# Reading a nanobody's interface with a winged helix-turn-helix regulator

The starting design was a 124-residue nanobody seated against the helices and a short loop of a bacterial winged helix-turn-helix transcriptional regulator. All structures and binding effects here were computed, not measured.

Target: MPDGPPTWHFLSNHAHVLISIAVDPDLTVRELAQHIGITERAVIRIIGELDEGGFLERTREGRRNHYEVHLDRPLRHPVEAHCTVGDLVQMHLKEEMAGQEG

Starting nanobody: QVQLVESGGGLVQAGGSLRLSCAASRRTEIIYIMAWFRQAPGKEREFVAKIVFVGDSITYGDSVKGRFTISRDNAEYLVYLQMDSLKPEDTAVYYCAASTEVGRGRRPSQYDYWGQGTQVTVSS

Modelled complex:
Amino acid sequence: MPDGPPTWHFLSNHAHVLISIAVDPDLTVRELAQHIGITERAVIRIIGELDEGGFLERTREGRRNHYEVHLDRPLRHPVEAHCTVGDLVQMHLKEEMAGQEG
Amino acid sequence: QVQLVESGGGLVQAGGSLRLSCAASRRTEIIYIMAWFRQAPGKEREFVAKIVFVGDSITYGDSVKGRFTISRDNAEYLVYLQMDSLKPEDTAVYYCAASTEVGRGRRPSQYDYWGQGTQVTVSS
């Protein structure tokens, strides 16, 4: 039986970055890297790939990036292409708030 | 329906400190983000700080970074703004704001609910 931390995750780091930005578009590259556990260089690369793929739009406002996530875009892999980016984000939010409605 | 009530404003000397509080009451809606804005006379509302309850990420406006600290009560929609090293230019009405949607940033138009504001006056 394996002892120690898991060596794989169900979601890719692209998904981690996309979800994190969709939840809080003011996260810095450093904060994203620390939160996800990857390098800043990897975060920058992933954001660029998401932008190129049309999953988010990056613009500069002064010294800050501004992100808009395209929640209506279908997911990329044919297995889940019937779902959208918004569905992925909602999966993440569901756990946080499931027991708090009165 | 969300109602926001700010407290803790007042008059303070430059270099001093104040702590603002904002309590949110809600019946049916989930609050994902709470934020502080401020408005000095004749100026637009300025972003001060926000906290996103999913993951507890925090963002500060450039003019207050390093001097102000936003925090929240772990159990409730109750947020605080600790304001240290206050300057006369911090004089403003401070507003608490909330959003029932994620992905909101620094613009007032992105927030659904607002408190009535609390006056902070910093004298030289």

Numbering runs sequentially along each chain, without an antibody scheme. Nanobody I30, Y32, V54 and V102 covered a largely hydrophobic surface around target V23, L93 and M97. Nanobody K50 and R106 formed salt bridges to the target's acidic D24–D26 loop, and framework D62 paired with target R64. Each design was made from the best so far, the parent.

## 1. R27→L/T28→D

Neither CDR1 residue had a steady target contact. The variant showed essentially unchanged predicted binding, and the parent was kept. The replacements found no partners either, probably explaining why the charge change mattered so little.

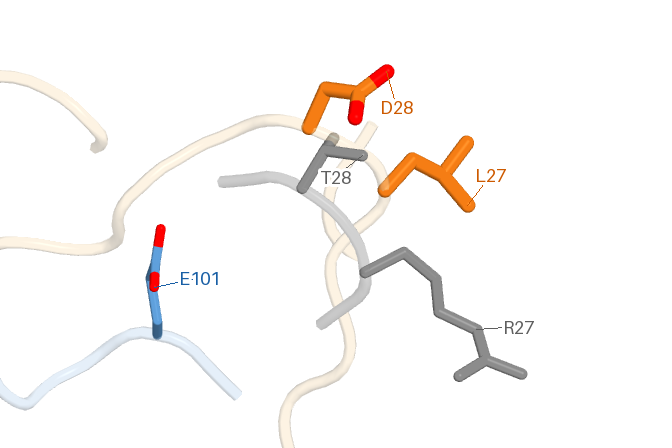
R27→L/T28→D with target E101; old side chains are gray, new ones orange and target residues blue. Throughout, dashed lines are the polar contacts of just the one model drawn; the text follows the consensus of the predictions, so the two can differ.

## 2. F53→Y/G103→W

F53 in CDR2 had no lasting contact, while G103 in CDR3 made main-chain hydrogen bonds with target A22 and V23. With both mutations, binding was expected to fall sharply. No reliable pose emerged, but an indole plausibly cannot fit where two backbones meet.

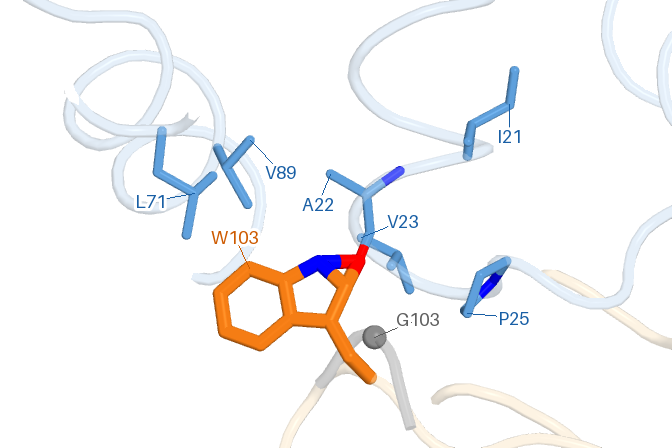
G103→W with target A22, V23, P25 and L71.

## 3. S57→Y/G105→E

S57 in CDR2 hydrogen-bonded to target D24, and G105 in CDR3 grazed target D26. Relative to the parent, predicted binding improved, and both mutations were carried forward.

Y57 lay against target V23, D24, L27 and H35, while E105 rested on target P25 and D26. The added packing, from either or both, probably outweighed losing the serine's hydrogen bond and placing a carboxylate beside D26.

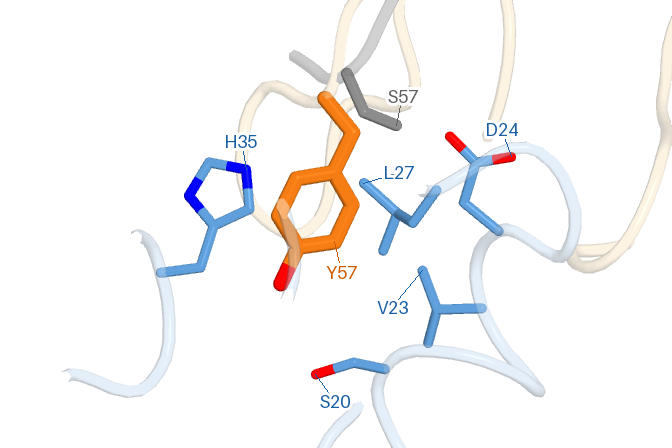
S57→Y with target V23, D24, L27 and H35.

## 4. E29→L/F53→W

E29 in CDR1 had no steady partner, and F53 only brushed target E96. This variant was predicted to bind less tightly than the parent. Neither new side chain engaged the target, so the contacts do not explain the loss.

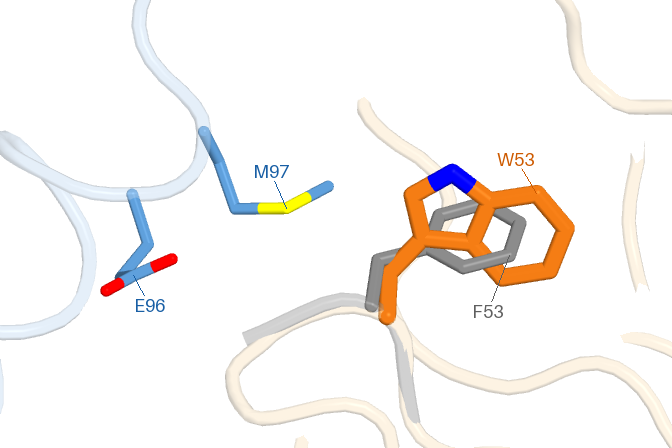
F53→W with target E96 and M97.

## 5. Y32→F/K50→R

Y32 in CDR1 leaned on target L93, and K50 in CDR2 bridged target D24 and D26. The pair showed greatly reduced binding in the prediction. The complex could not be placed confidently. Both changes look conservative, but the broader guanidinium may have fitted the aspartates poorly, or the tyrosine hydroxyl may have mattered.

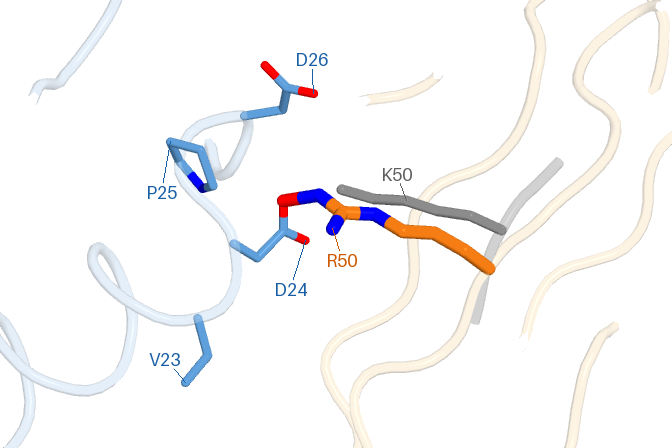
K50→R with target V23, D24, P25 and D26.

## 6. T28→S/G103→P

T28 lacked a stable contact, whereas G103 bonded to the backbone of target V23. Once both were replaced, expected binding dropped steeply. The pose was uncertain. I suspect the proline, which has no amide hydrogen to donate and restricts backbone geometry.

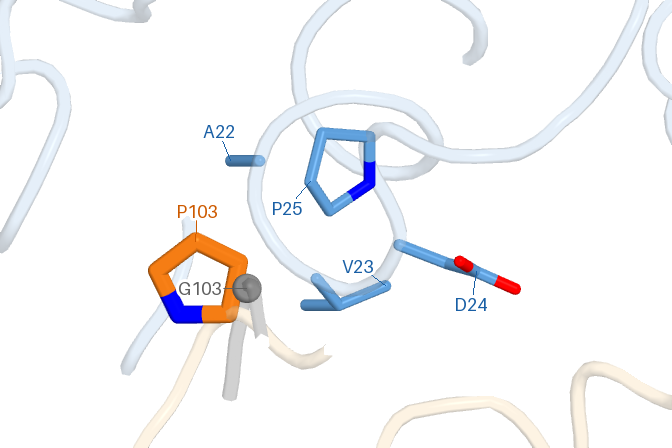
G103→P with target A22, V23, D24 and P25.

## 7. Y32→W/V102→S

Y32 and CDR3's V102 both touched target L93, with V102 also covering target V23. Against the parent, modelled binding deteriorated severely. There was no dependable pose to inspect. Serine may have given up hydrophobic packing, or tryptophan may have crowded the same patch.

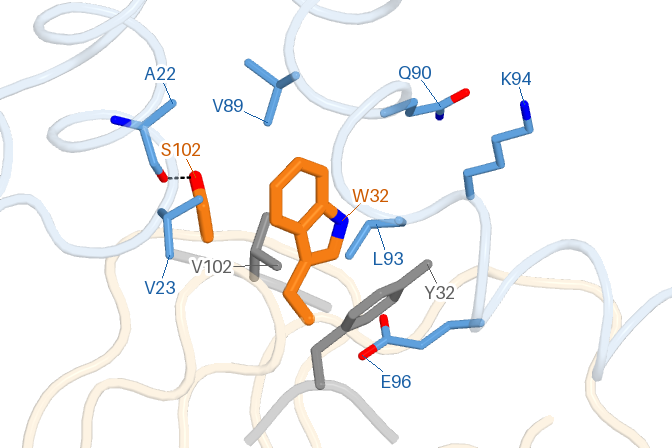
Y32→W/V102→S with target V23, V89, L93 and E96.

## 8. V54→Y/R106→S

V54 in CDR2 sat against target H92, L93 and E96. R106 in CDR3 paired with target D26 and lay along target R64. The variant was computed to bind far more weakly than the parent.

Y54 kept the valine's partners, adding target V23 and a hydrogen bond to H92, but S106 held nothing. The lost salt bridge is a likely cost, although the larger ring may also have strained the fit.

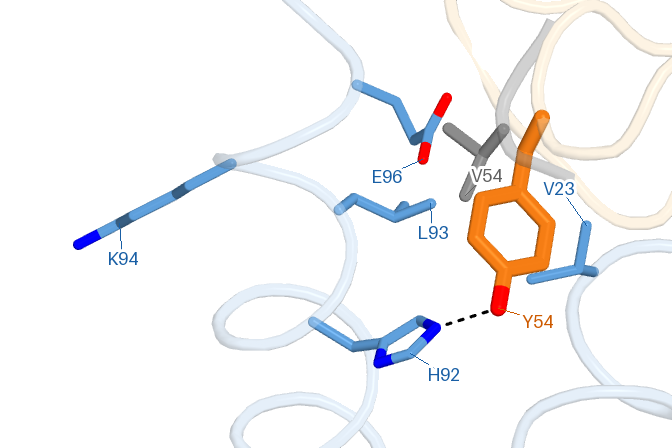
V54→Y with target V23, H92, L93 and E96.

## 9. I30→G/E105→V

I30 in CDR1 contacted target M97, and E105 lay over target P25 and D26. This design showed reduced predicted binding. V105 preserved the packing without the charge repulsion, while G30 let go of M97. Losing that hydrophobic contact may have outweighed any electrostatic relief.

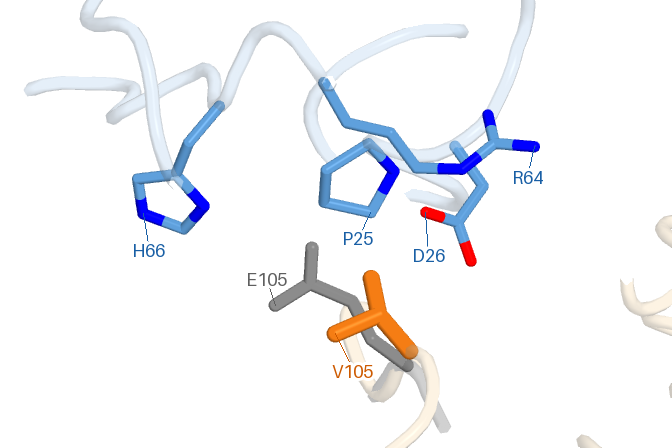
E105→V with target P25, D26, R64 and H66.

## 10. V52→M/R106→N

V52 in CDR2 abutted target D24, and R106 formed its salt bridge with target D26. With these substitutions, binding was expected to decrease greatly. No convincing pose was found. Asparagine cannot supply the charge, and a long methionine might disturb the fit around D24.

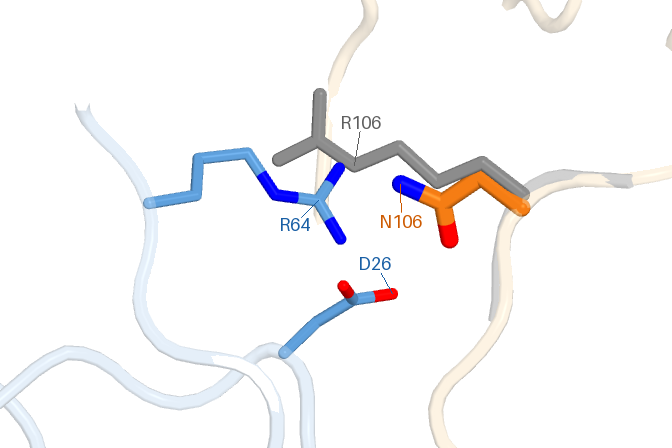
R106→N, laid onto the parent's pose, with target D26 and R64.

## 11. I31→H/G103→F

I31 in CDR1 scarcely reached target M97, and G103 held the main chain of target V23. Compared with the parent, computed binding worsened drastically. The arrangement was unresolved, though bulk at position 103 could again have forced the backbones apart.

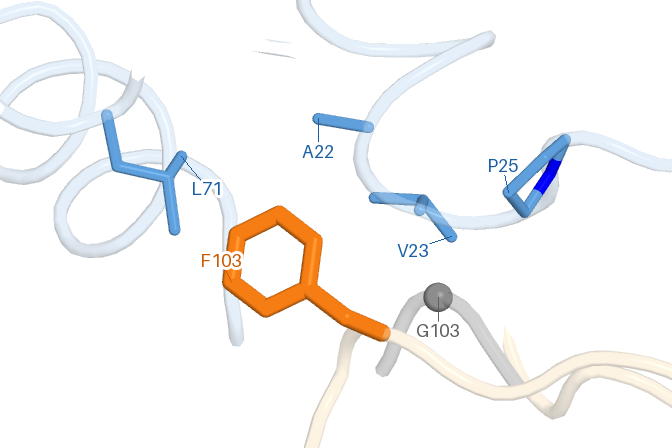
G103→F, laid onto the parent's pose, with target A22, V23, P25 and L71.

## 12. V52→A/Y57→W

Both residues touched target D24, and Y57 also spanned target V23, L27 and H35. The variant was predicted to bind much less tightly. Without a trustworthy pose, I can only suggest that alanine left a gap or that tryptophan overfilled the tyrosine's site.

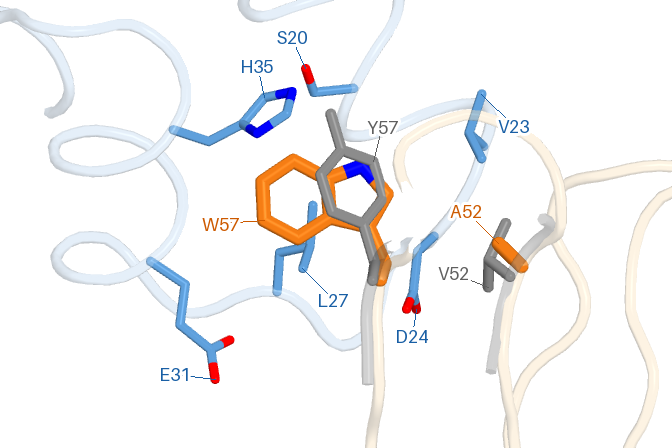
V52→A/Y57→W with target V23, D24, L27 and H35.

## 13. F53→Y/R104→F

F53 skimmed target E96, and R104 in CDR3 lightly touched target D24, P25 and D26. The design showed a large loss of predicted binding. Its pose was indeterminate, and such faint contacts explain little, although R104's charge may have complemented the acidic loop from a distance.

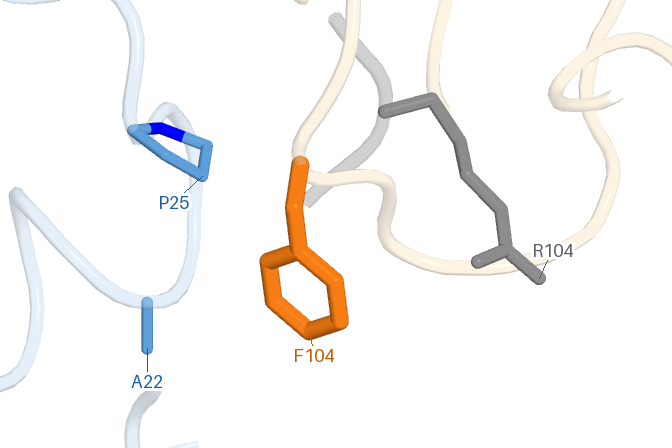
R104→F, laid onto the parent's pose, with target A22 and P25.

## 14. I58→R/G103→K

I58 in CDR2 just reached target E31, while G103 made its backbone bond to target V23. After both changes, binding was expected to fall far below the parent's. No pose could be trusted. Positive charge might suit this acidic neighborhood, but there was probably no room for lysine at 103.

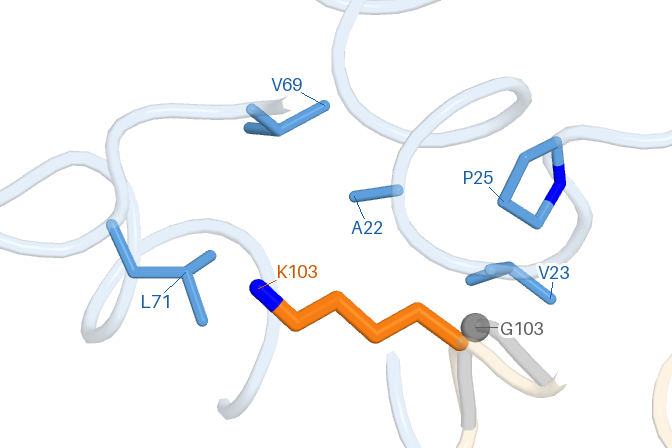
G103→K, laid onto the parent's pose, with target A22, V23, P25 and L71.

## 15. R26→L/T59→H

R26 in CDR1 grazed target G102, and T59 in CDR2 rested on target D26. Relative to the parent, modelled binding improved, and this design became the new parent.

H59 hydrogen-bonded to target D24 and packed against target D26 and L27, whereas L26 had no steady contact. Elsewhere, nanobody I31 gained a backbone hydrogen bond to target Q100, and nanobody R106 stopped packing against target R64. The histidine offers the more direct explanation, but L26 may have helped by resettling CDR1.

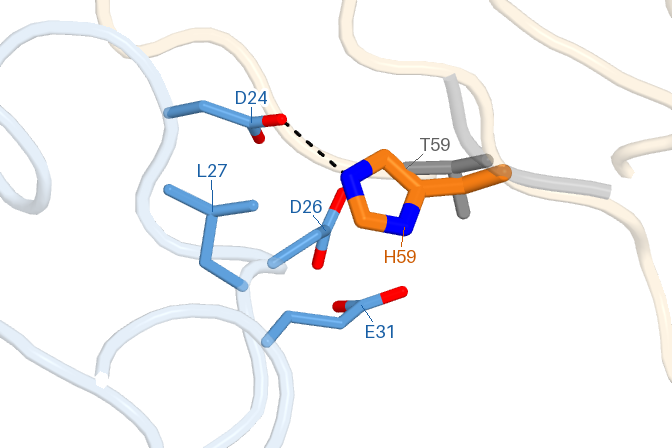
T59→H with target D24, D26, L27 and E31.

## 16. V54→F/G103→S

V54 nestled against target V23, L93 and E96, and G103 bonded to the backbone of target A22 and V23. The variant was predicted to bind far less tightly than its parent.

F54 touched target V23, H92 and L93, and S103 still hydrogen-bonded to A22 and V23. Nanobody Y57 gained a bond to target H35, but nanobody I30, I31 and D62 lost their respective interactions with target M97, Q100 and R64. Accommodating the extra bulk may have shifted the whole nanobody.

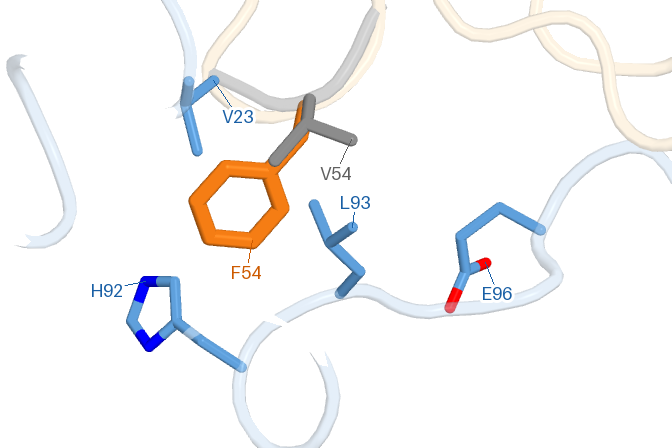
V54→F with target V23, H92, L93 and E96.

## 17. Y32→D/R106→Q

Y32 covered target L93 and M97, and R106 paired with target D26. This combination showed much weaker computed binding. It gave no reliable pose. A carboxylate on a hydrophobic surface and a missing salt bridge could each have been costly.

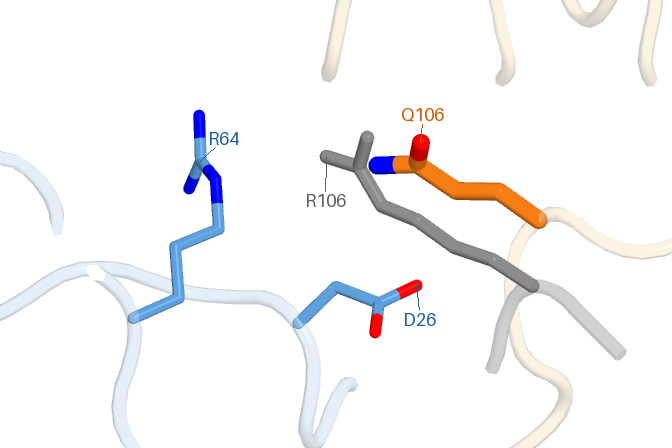
R106→Q with target D26 and R64.

## 18. I30→G/G103→A

I30 lay on target M97 and Q100, and G103 held the backbone of target A22 and V23. With both mutated, binding was expected to decline steeply.

G30 only brushed M97. A103 touched target P25 and kept the V23 bond but lost the one to A22. Nanobody I31 and framework Y77 lost hydrogen bonds to target Q100, though Y77 picked up M97. Even a methyl at 103 may be too much, but its effect cannot be separated from removing the isoleucine.

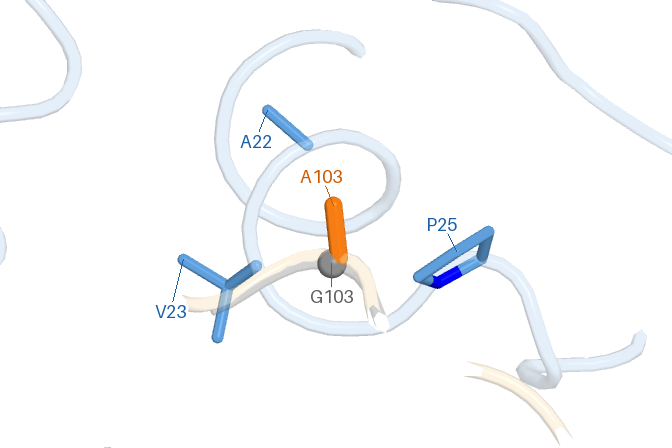
G103→A with target A22, V23 and P25.

## 19. V102→F/E105→L

V102 contacted target V23 and L93. E105 sat on target P25 and D26 and, in this parent, hydrogen-bonded to target H66. Predicted binding deteriorated relative to the parent.

F102 reached target A22, L71, V89 and L93, and L105 spread over target P25, D26, E61 and H66. However, the H66 hydrogen bond disappeared, as did the one between nanobody G103 and target A22. Broader hydrophobic contact apparently did not repay those losses.

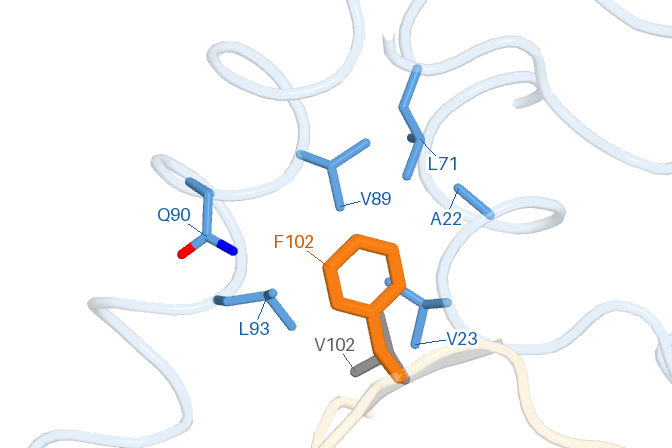
V102→F with target A22, V23, L71, V89 and L93.

## What this target wants

The best design was number 15, carrying R26→L/S57→Y/T59→H/G105→E. It was predicted to bind better than the start, with moderate confidence in its interface.

Its sequence: QVQLVESGGGLVQAGGSLRLSCAASLRTEIIYIMAWFRQAPGKEREFVAKIVFVGDYIHYGDSVKGRFTISRDNAEYLVYLQMDSLKPEDTAVYYCAASTEVGRERRPSQYDYWGQGTQVTVSS

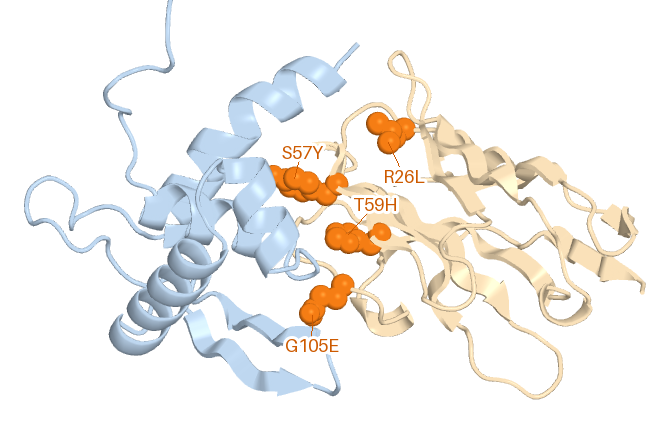
The final complex, with the target pale blue, the nanobody pale orange and side chains that differ from the start as orange spheres.

The predictions favored a binder that surrounds the target's D24–L27 loop, with positive K50 and R106 for the aspartates, compact V52 beside them, Y57 for aromatic packing and H59 for a hydrogen bond. Nanobody E105 and D62 added polar links to target H66 and R64. On the surface formed by target V23, L93 and M97, they favored I30, Y32 and modestly sized valines at 54 and 102, with glycine at 103 letting the backbones meet.

Because mutations came in pairs, individual assignments remain inferences. Still, the predictions argued against adding a side chain at 103, neutralizing R106, stripping away I30 or enlarging the interface valines into aromatics. Extra local packing did not appear to pay when existing backbone hydrogen bonds or salt bridges were lost.